Designing a minibinder for a cysteine dioxygenase family protein

The target, from Pseudonocardiales: MRLAAHPEWWRPLVDYRTDTRWYRLLERAEQHEVWLLSWLPGQGTDLHDHGPASGAFAIAAGTLTERVVAAKPGGSPVEVTRALAAGRCRAFGPHYVHQVTNTGAVPAVSVHVYTPGLTMMNRYRVEPGELRHAAAERAGVDW

The starting binder, 77 residues long: MRLVKRRRISEDDDGNATYEYIFEDPDTGELRRVRVLRRVFFPSEGLIVGELLAMARLAPTDEPFDFELVDAADDDQ

The predicted pose of the binder on its target:
Amino acid sequence: MRLAAHPEWWRPLVDYRTDTRWYRLLERAEQHEVWLLSWLPGQGTDLHDHGPASGAFAIAAGTLTERVVAAKPGGSPVEVTRALAAGRCRAFGPHYVHQVTNTGAVPAVSVHVYTPGLTMMNRYRVEPGELRHAAAERAGVDW
Amino acid sequence: MRLVKRRRISEDDDGNATYEYIFEDPDTGELRRVRVLRRVFFPSEGLIVGELLAMARLAPTDEPFDFELVDAADDDQ
Repeated sequence: MRLAAHPEWWRPLVDYRTDTRWYRLLERAEQHEVWLLSWLPGQGTDLHDHGPASGAFAIAAGTLTERVVAAKPGGSPVEVTRALAAGRCRAFGPHYVHQVTNTGAVPAVSVHVYTPGLTMMNRYRVEPGELRHAAAERAGVDW
Repeated sequence: MRLVKRRRISEDDDGNATYEYIFEDPDTGELRRVRVLRRVFFPSEGLIVGELLAMARLAPTDEPFDFELVDAADDDQ
């Protein structure tokens, strides 16, 4: 678990906020972005995707709960929920809908990458029989 | 996908480095190569973030996947 074993690069950069999740852009390049996030207990996201961006994230400290929701033609959306402890990583392509929350009792830290960089996010709600688009948001503006 | 090899193949005067990652599909044996250009401040940061970026580039549009970051023994050769 290299990320959890090498805190020297991210620990001096990380901060925490009680009113909302803390996040920080670490790198913006022509073909990608890298973000550092922290999550106090109870903090999380809405159900969202990243539009056309693909991504990956790794848990650097603590545990995060990821809820994944996929639309199913002709039926109710399929949902999977999993706990991701430090050292776990997930990769995903465009239009991957998920919600990430710290349901634990200790702070969590994660590193997120996007390729190409984030331009937008869509928010969703699950309603009977559908995954409903609720909003489109520009990255870095509506966070 | 399983990381088989990672190496730094170039570095410019500004501290940007190109890393090459080779992955193997464990079901088919197919090899995939990804090159990532990054500015690296710490050796461990560059290795970790580069691997995340490489995996993000390999992610299929309709099939997310788990992976583990590995301690690659294939340093620059």

The site is a face of target strands, including V34, A56, A58, V111 and V113, bordered by W9 and E27 in one area and R88 and R90 in another. The binder lays a helix across it and pairs a strand with target C89 and A91. All structures and binding effects here, however plausible, are predictions rather than measurements. Every edit is to the binder, and each variant is built on and compared with the incumbent, the best design so far.

1. What do L52D and A59L do to the helix's fit? Computed binding goes down sharply. Binder L52 normally rests on target A56, A58, C89, V111 and V113, and binder A59 on target A91 and F92. The variant has no reliable pose. Burying a charge in that nonpolar patch is probably costly, though the larger side chain at 59 may share the blame.

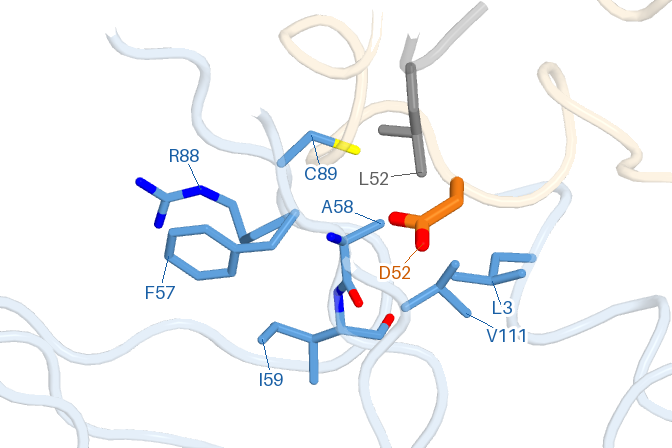
L52D overlaid on the starting pose near target A58, C89 and V111, with the old side chain gray, the new one orange and target residues blue. Here and below, any dashes link polar atoms that lie close in one sampled model; only those that persist from model to model count as bonds in the text.

2. How do L37F, L52Y and A56P fare? They score far below the incumbent, with no dependable placement. Binder L37 only grazed target H32, so the helix edits are likelier causes: tyrosine may overfill the space at 52, and proline may distort the helix where it meets target G55.

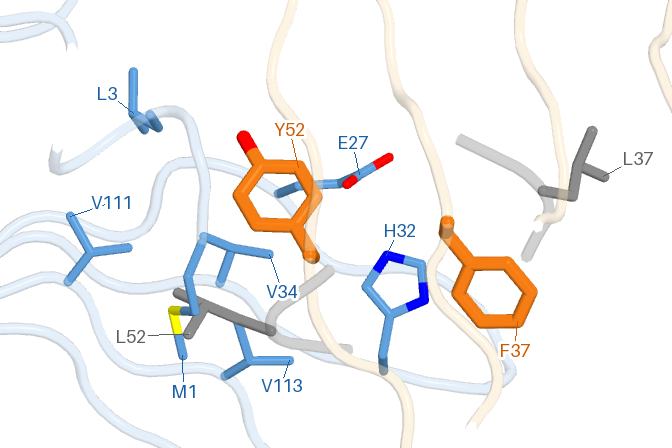
L52Y and L37F, with target H32, V34, V111 and V113.

3. What about L53Y with D66S? The pair is expected to hurt badly, and the binder's position becomes uncertain. Binder L53 sat against target H32 and V113, while D66, on the pairing strand, formed salt bridges with target R88 and R90. Added bulk, lost charge or both could be responsible.

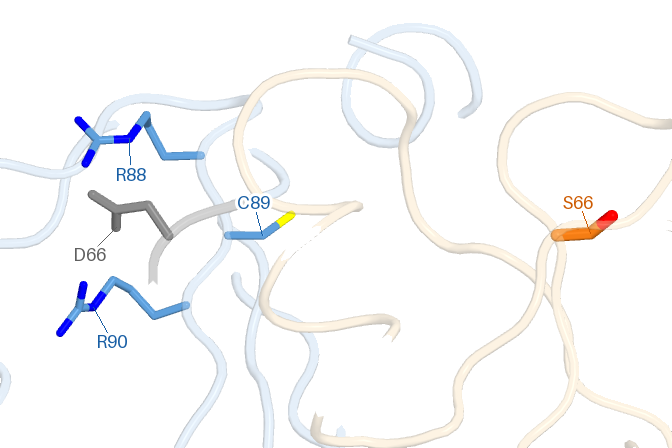
D66S overlaid on the starting pose beside target R88, C89 and R90.

4. What follows from L37Y, P60K and V70T? Computed binding goes up, and this becomes the incumbent. The new side chains touch the target only lightly: Y37 at H32, K60 at S54, G93 and P94, and T70 at R2. Binder L69 gains target L3, while L52 loses target C89. Removing a helix proline may help, but no edit is isolated.

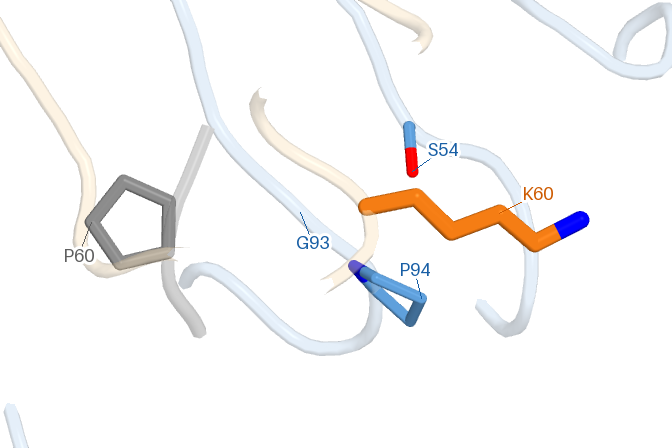
P60K near target S54, G93 and P94, with the earlier binder overlaid on the variant's pose.

5. Where do R39M and V49L lead? They are predicted to impair binding. On its strand, binder R39 formed a salt bridge with target E27, whereas methionine makes no lasting contact. Helix position 49 meets target V34 either way, so the lost charge pair is the more visible explanation.

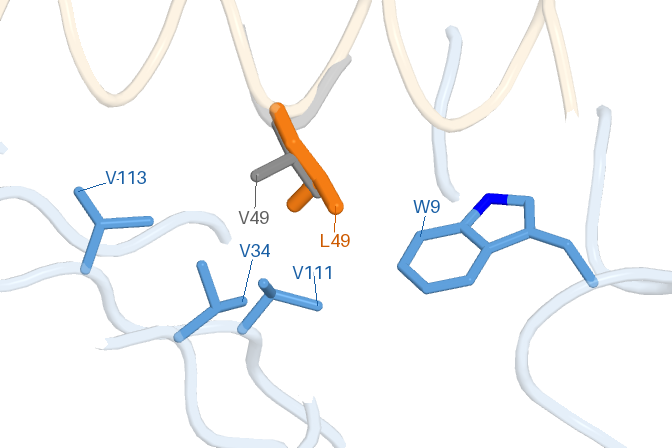
V49L among target W9, V34, V111 and V113.

6. Do K60Q and L69H make a difference? Computed binding stays about level, so the incumbent remains. Binder Q60 contacts target S54 and hydrogen-bonds to the T115 backbone. In the loop, H69 trades target L3 and C89 for R2, and binder F67 loses its packing on target A56, R90 and A91. Gains and losses may cancel.

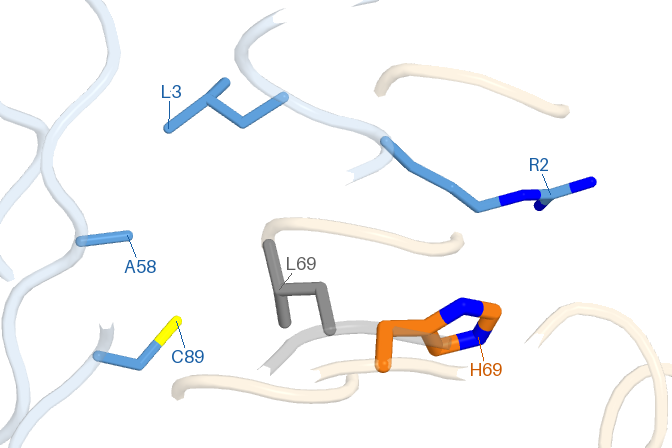
L69H with target R2, L3, A58 and C89.

7. What does E45R do alone? It is predicted to improve binding and is carried forward. Both side chains lie against target W9 from the helix, but glutamate placed a negative charge near target E27. Arginine plausibly relieves that repulsion. Binder F41 also settles against E27, while L69 leaves target L3.

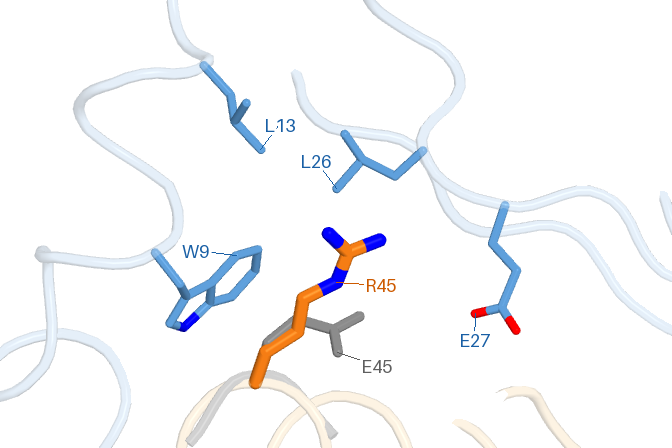
E45R near target W9, L13, L26 and E27.

8. How does the binder take P64E and F65Q? The variant scores below the incumbent. Binder E64 gains salt bridges with target R82 and R90 but gives up the proline's contact with target F92. Q65 keeps the backbone hydrogen bond to target A91 without the ring's packing. The new charge pairs apparently cannot repay the lost nonpolar contact.

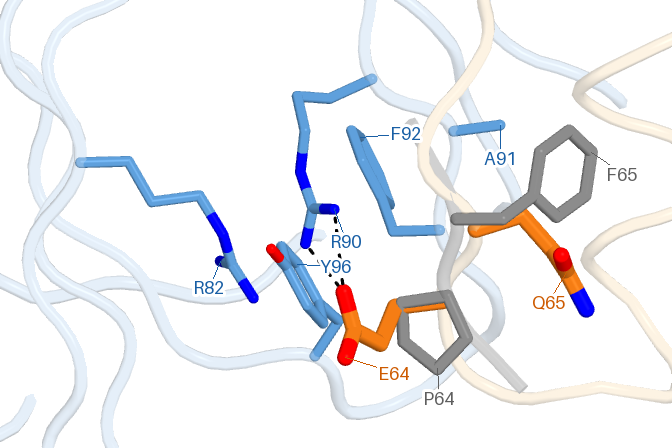
P64E and F65Q with target R82, R90, A91, F92 and Y96.

9. And A59I with D66F? Computed binding goes down. Binder I59 keeps target A91 and F92 and adds G93, but F66 merely leans on target R90, where aspartate paired with R82, R88 and R90. Binder E68 picks up a salt bridge to R88, seemingly too little to compensate. Crowding at 59 could also contribute.

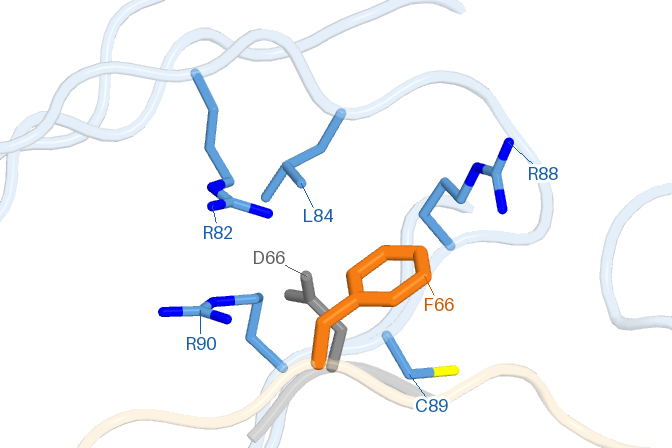
D66F beside target R82, R88 and R90.

10. What comes of Y37F and L52E? They are expected to hurt severely, and no trustworthy pose emerges. Binder Y37 only brushed target H32, so its hydroxyl seems a small loss. Glutamate at 52 brings charge to target A56, A58, V111 and V113, the likelier problem.

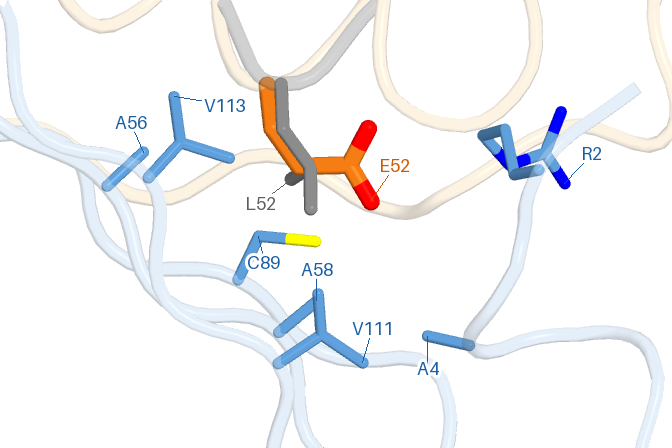
L52E among target A56, A58, V111 and V113.

11. What is the effect of R38M and S44P? The pair is expected to help and joins the incumbent. Binder M38 gives up a salt bridge with target E27 and just reaches H32. P44 drops serine's hydrogen bond to target E8 but rests on both H6 and W9, as binder F42 leaves W9. Proline often suits the start of a helix, which may matter here, though the edits are not separated.

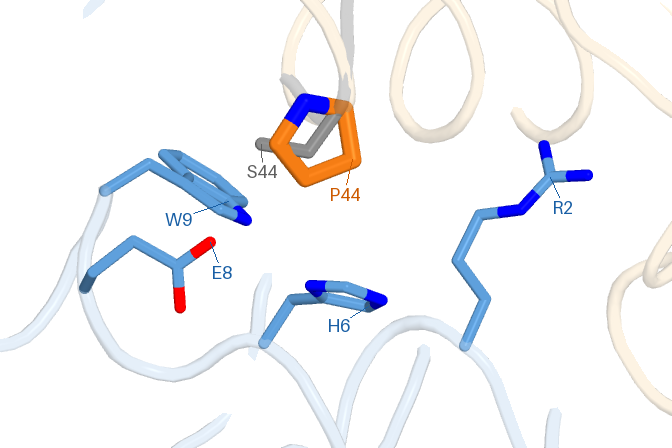
S44P with target R2, H6, E8 and W9.

12. How do P64E and D66R work together? They are predicted to impair binding. Binder E64 loses target F92 and Y96, and R66 replaces salt bridges to target R88 and R90 with a faint contact at A91. Binder F67 also loses its backbone hydrogen bond to target C89. Repulsion between arginines may loosen the strand pairing.

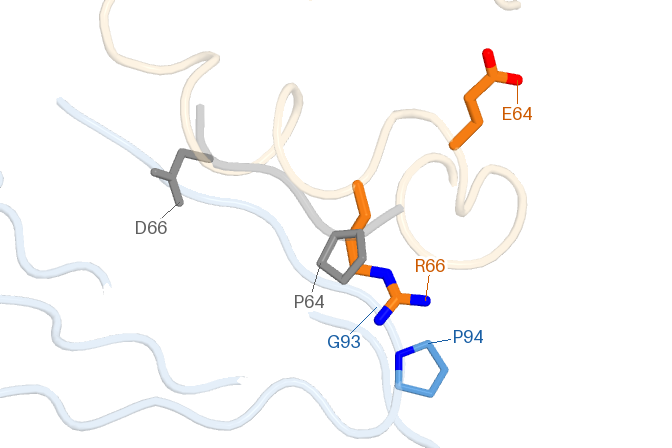
D66R and P64E with target G93 and P94, the earlier binder overlaid on the variant's pose.

13. What do R57E and D71E bring? The variant scores above the incumbent and replaces it. Helix position 57 remains marginal, near target T115. In the loop, the longer E71 lies against target M1 and hydrogen-bonds to its backbone, where aspartate hardly reached. Binder K60 also gains target T115. Either edit could account for the improvement.

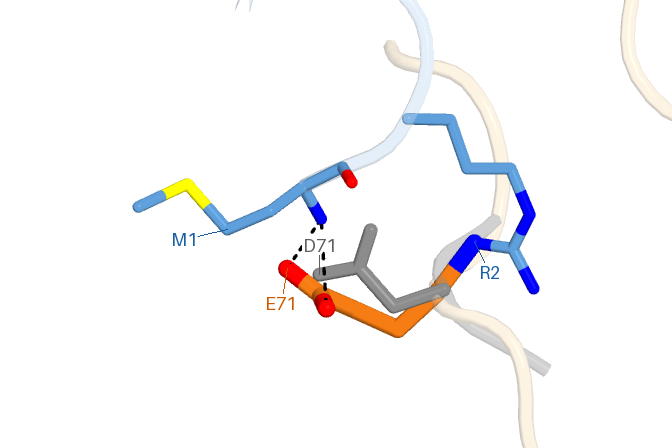
D71E beside target M1 and R2.

14. What happens with V34A and R45E? Computed binding drops steeply. Binder E45 still meets target W9 but loses the salt bridge that arginine now makes with target E27, consistent with variant 7. The binder's own V34 has no stable target contact, although shrinking it might weaken the fold.

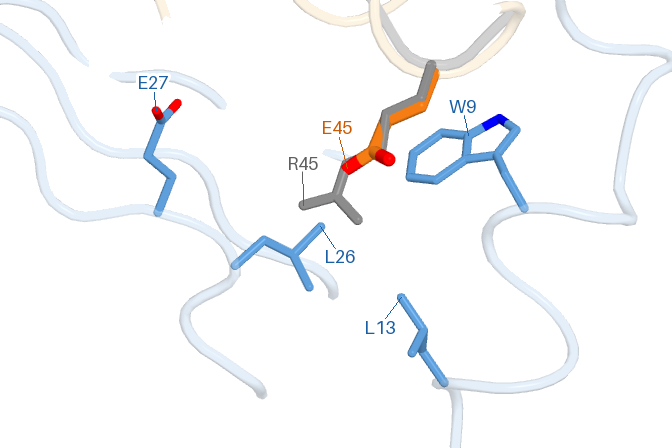
R45E near target W9, L13, L26 and E27.

15. Does T70G matter? Computed binding is essentially unchanged, and threonine stays. This loop position exchanges a light touch on target R2 for one on M1, suggesting its side chain contributes little.

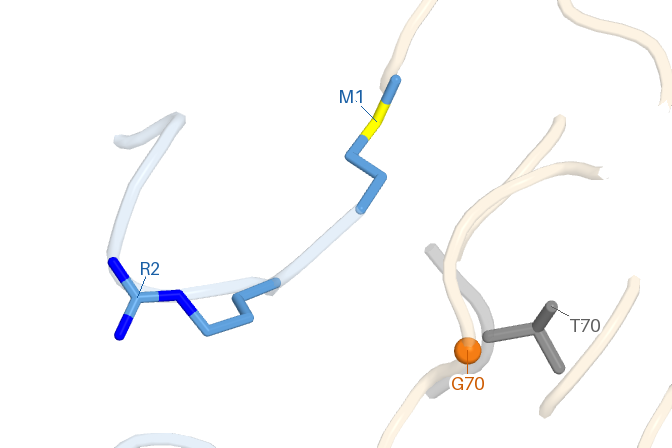
T70G near target M1 and R2.

16. What about I22T? It scores level with the incumbent and is not kept. Neither side chain on this binder strand engages the target, and a new hydrogen bond from binder K60 to target T115 brings no evident benefit.

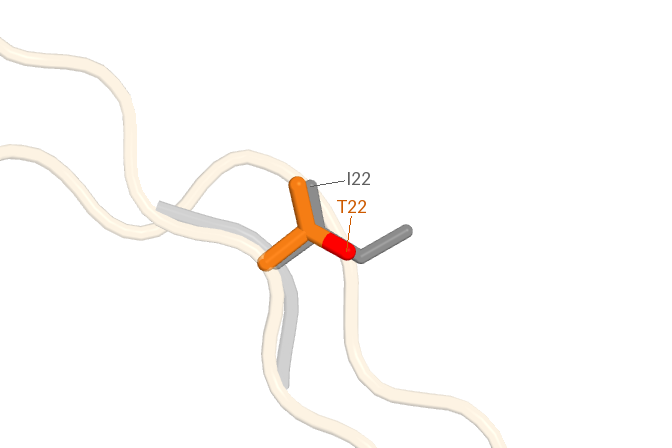
I22T, with no target residue close enough to draw.

17. How does G46Q fare? It is expected to hurt. Neither residue at this helix position holds a target contact, so the contacts do not explain the result.

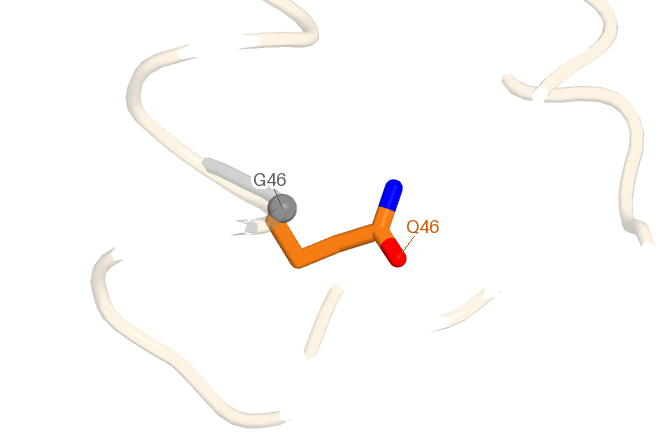
G46Q, with no target residue close enough to draw.

18. What results from P44S, T70V and E71D? The variant scores far below the incumbent. Binder S44 hydrogen-bonds to target E8 and W9 but no longer packs on W9. D71 trades target M1 for a salt bridge with R2, which V70's backbone also hydrogen-bonds to. Binder R45 loses its salt bridge to target E27. The added polar contacts apparently do not offset these losses.

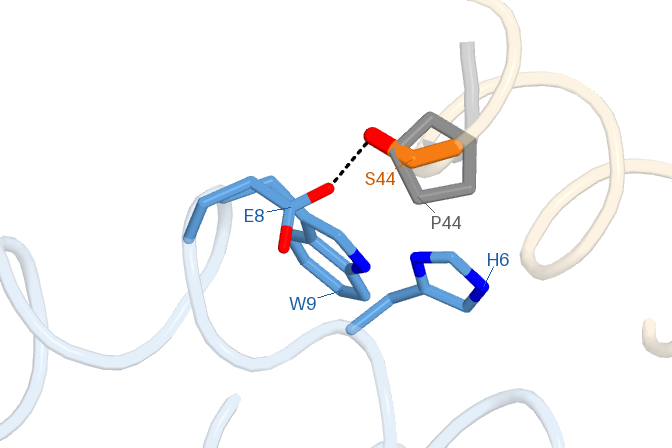
P44S with target H6, E8 and W9.

The best design is variant 13, carrying L37Y, R38M, S44P, E45R, R57E, P60K, V70T and D71E. It scores far above the start, with a confidently predicted interface.

Its sequence: MRLVKRRRISEDDDGNATYEYIFEDPDTGELRRVRVYMRVFFPPRGLIVGELLAMAELAKTDEPFDFELTEAADDDQ

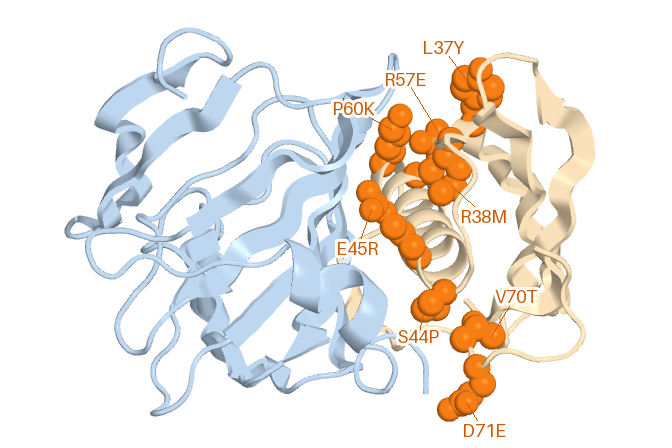
The final complex, with the target pale blue, the binder pale orange and side chains that differ from the start as orange spheres.

The predictions favor a nonpolar helix face: binder L52 on target A56, A58, V111 and V113, L53 on target H32 and V113, and alanines at 56 and 59. Every variant putting charge or tyrosine at 52 scores far lower, though each carries other edits. Near target W9 and E27, they favor arginine over glutamate at binder 45, the clearest single-edit gain, alongside proline at 44 and glycine at 46.

Along the pairing strand, they favor binder P64 against target F92 and Y96, phenylalanines at 65 and 67 with backbone bonds to target A91 and C89, and an acidic D66 facing target R88 and R90. Binder E71 suits target M1, while positions 22 and 70 appear tolerant. The changes to avoid are charge or extra bulk in the central patch, like charges facing each other, and trading established packing for new polar contacts.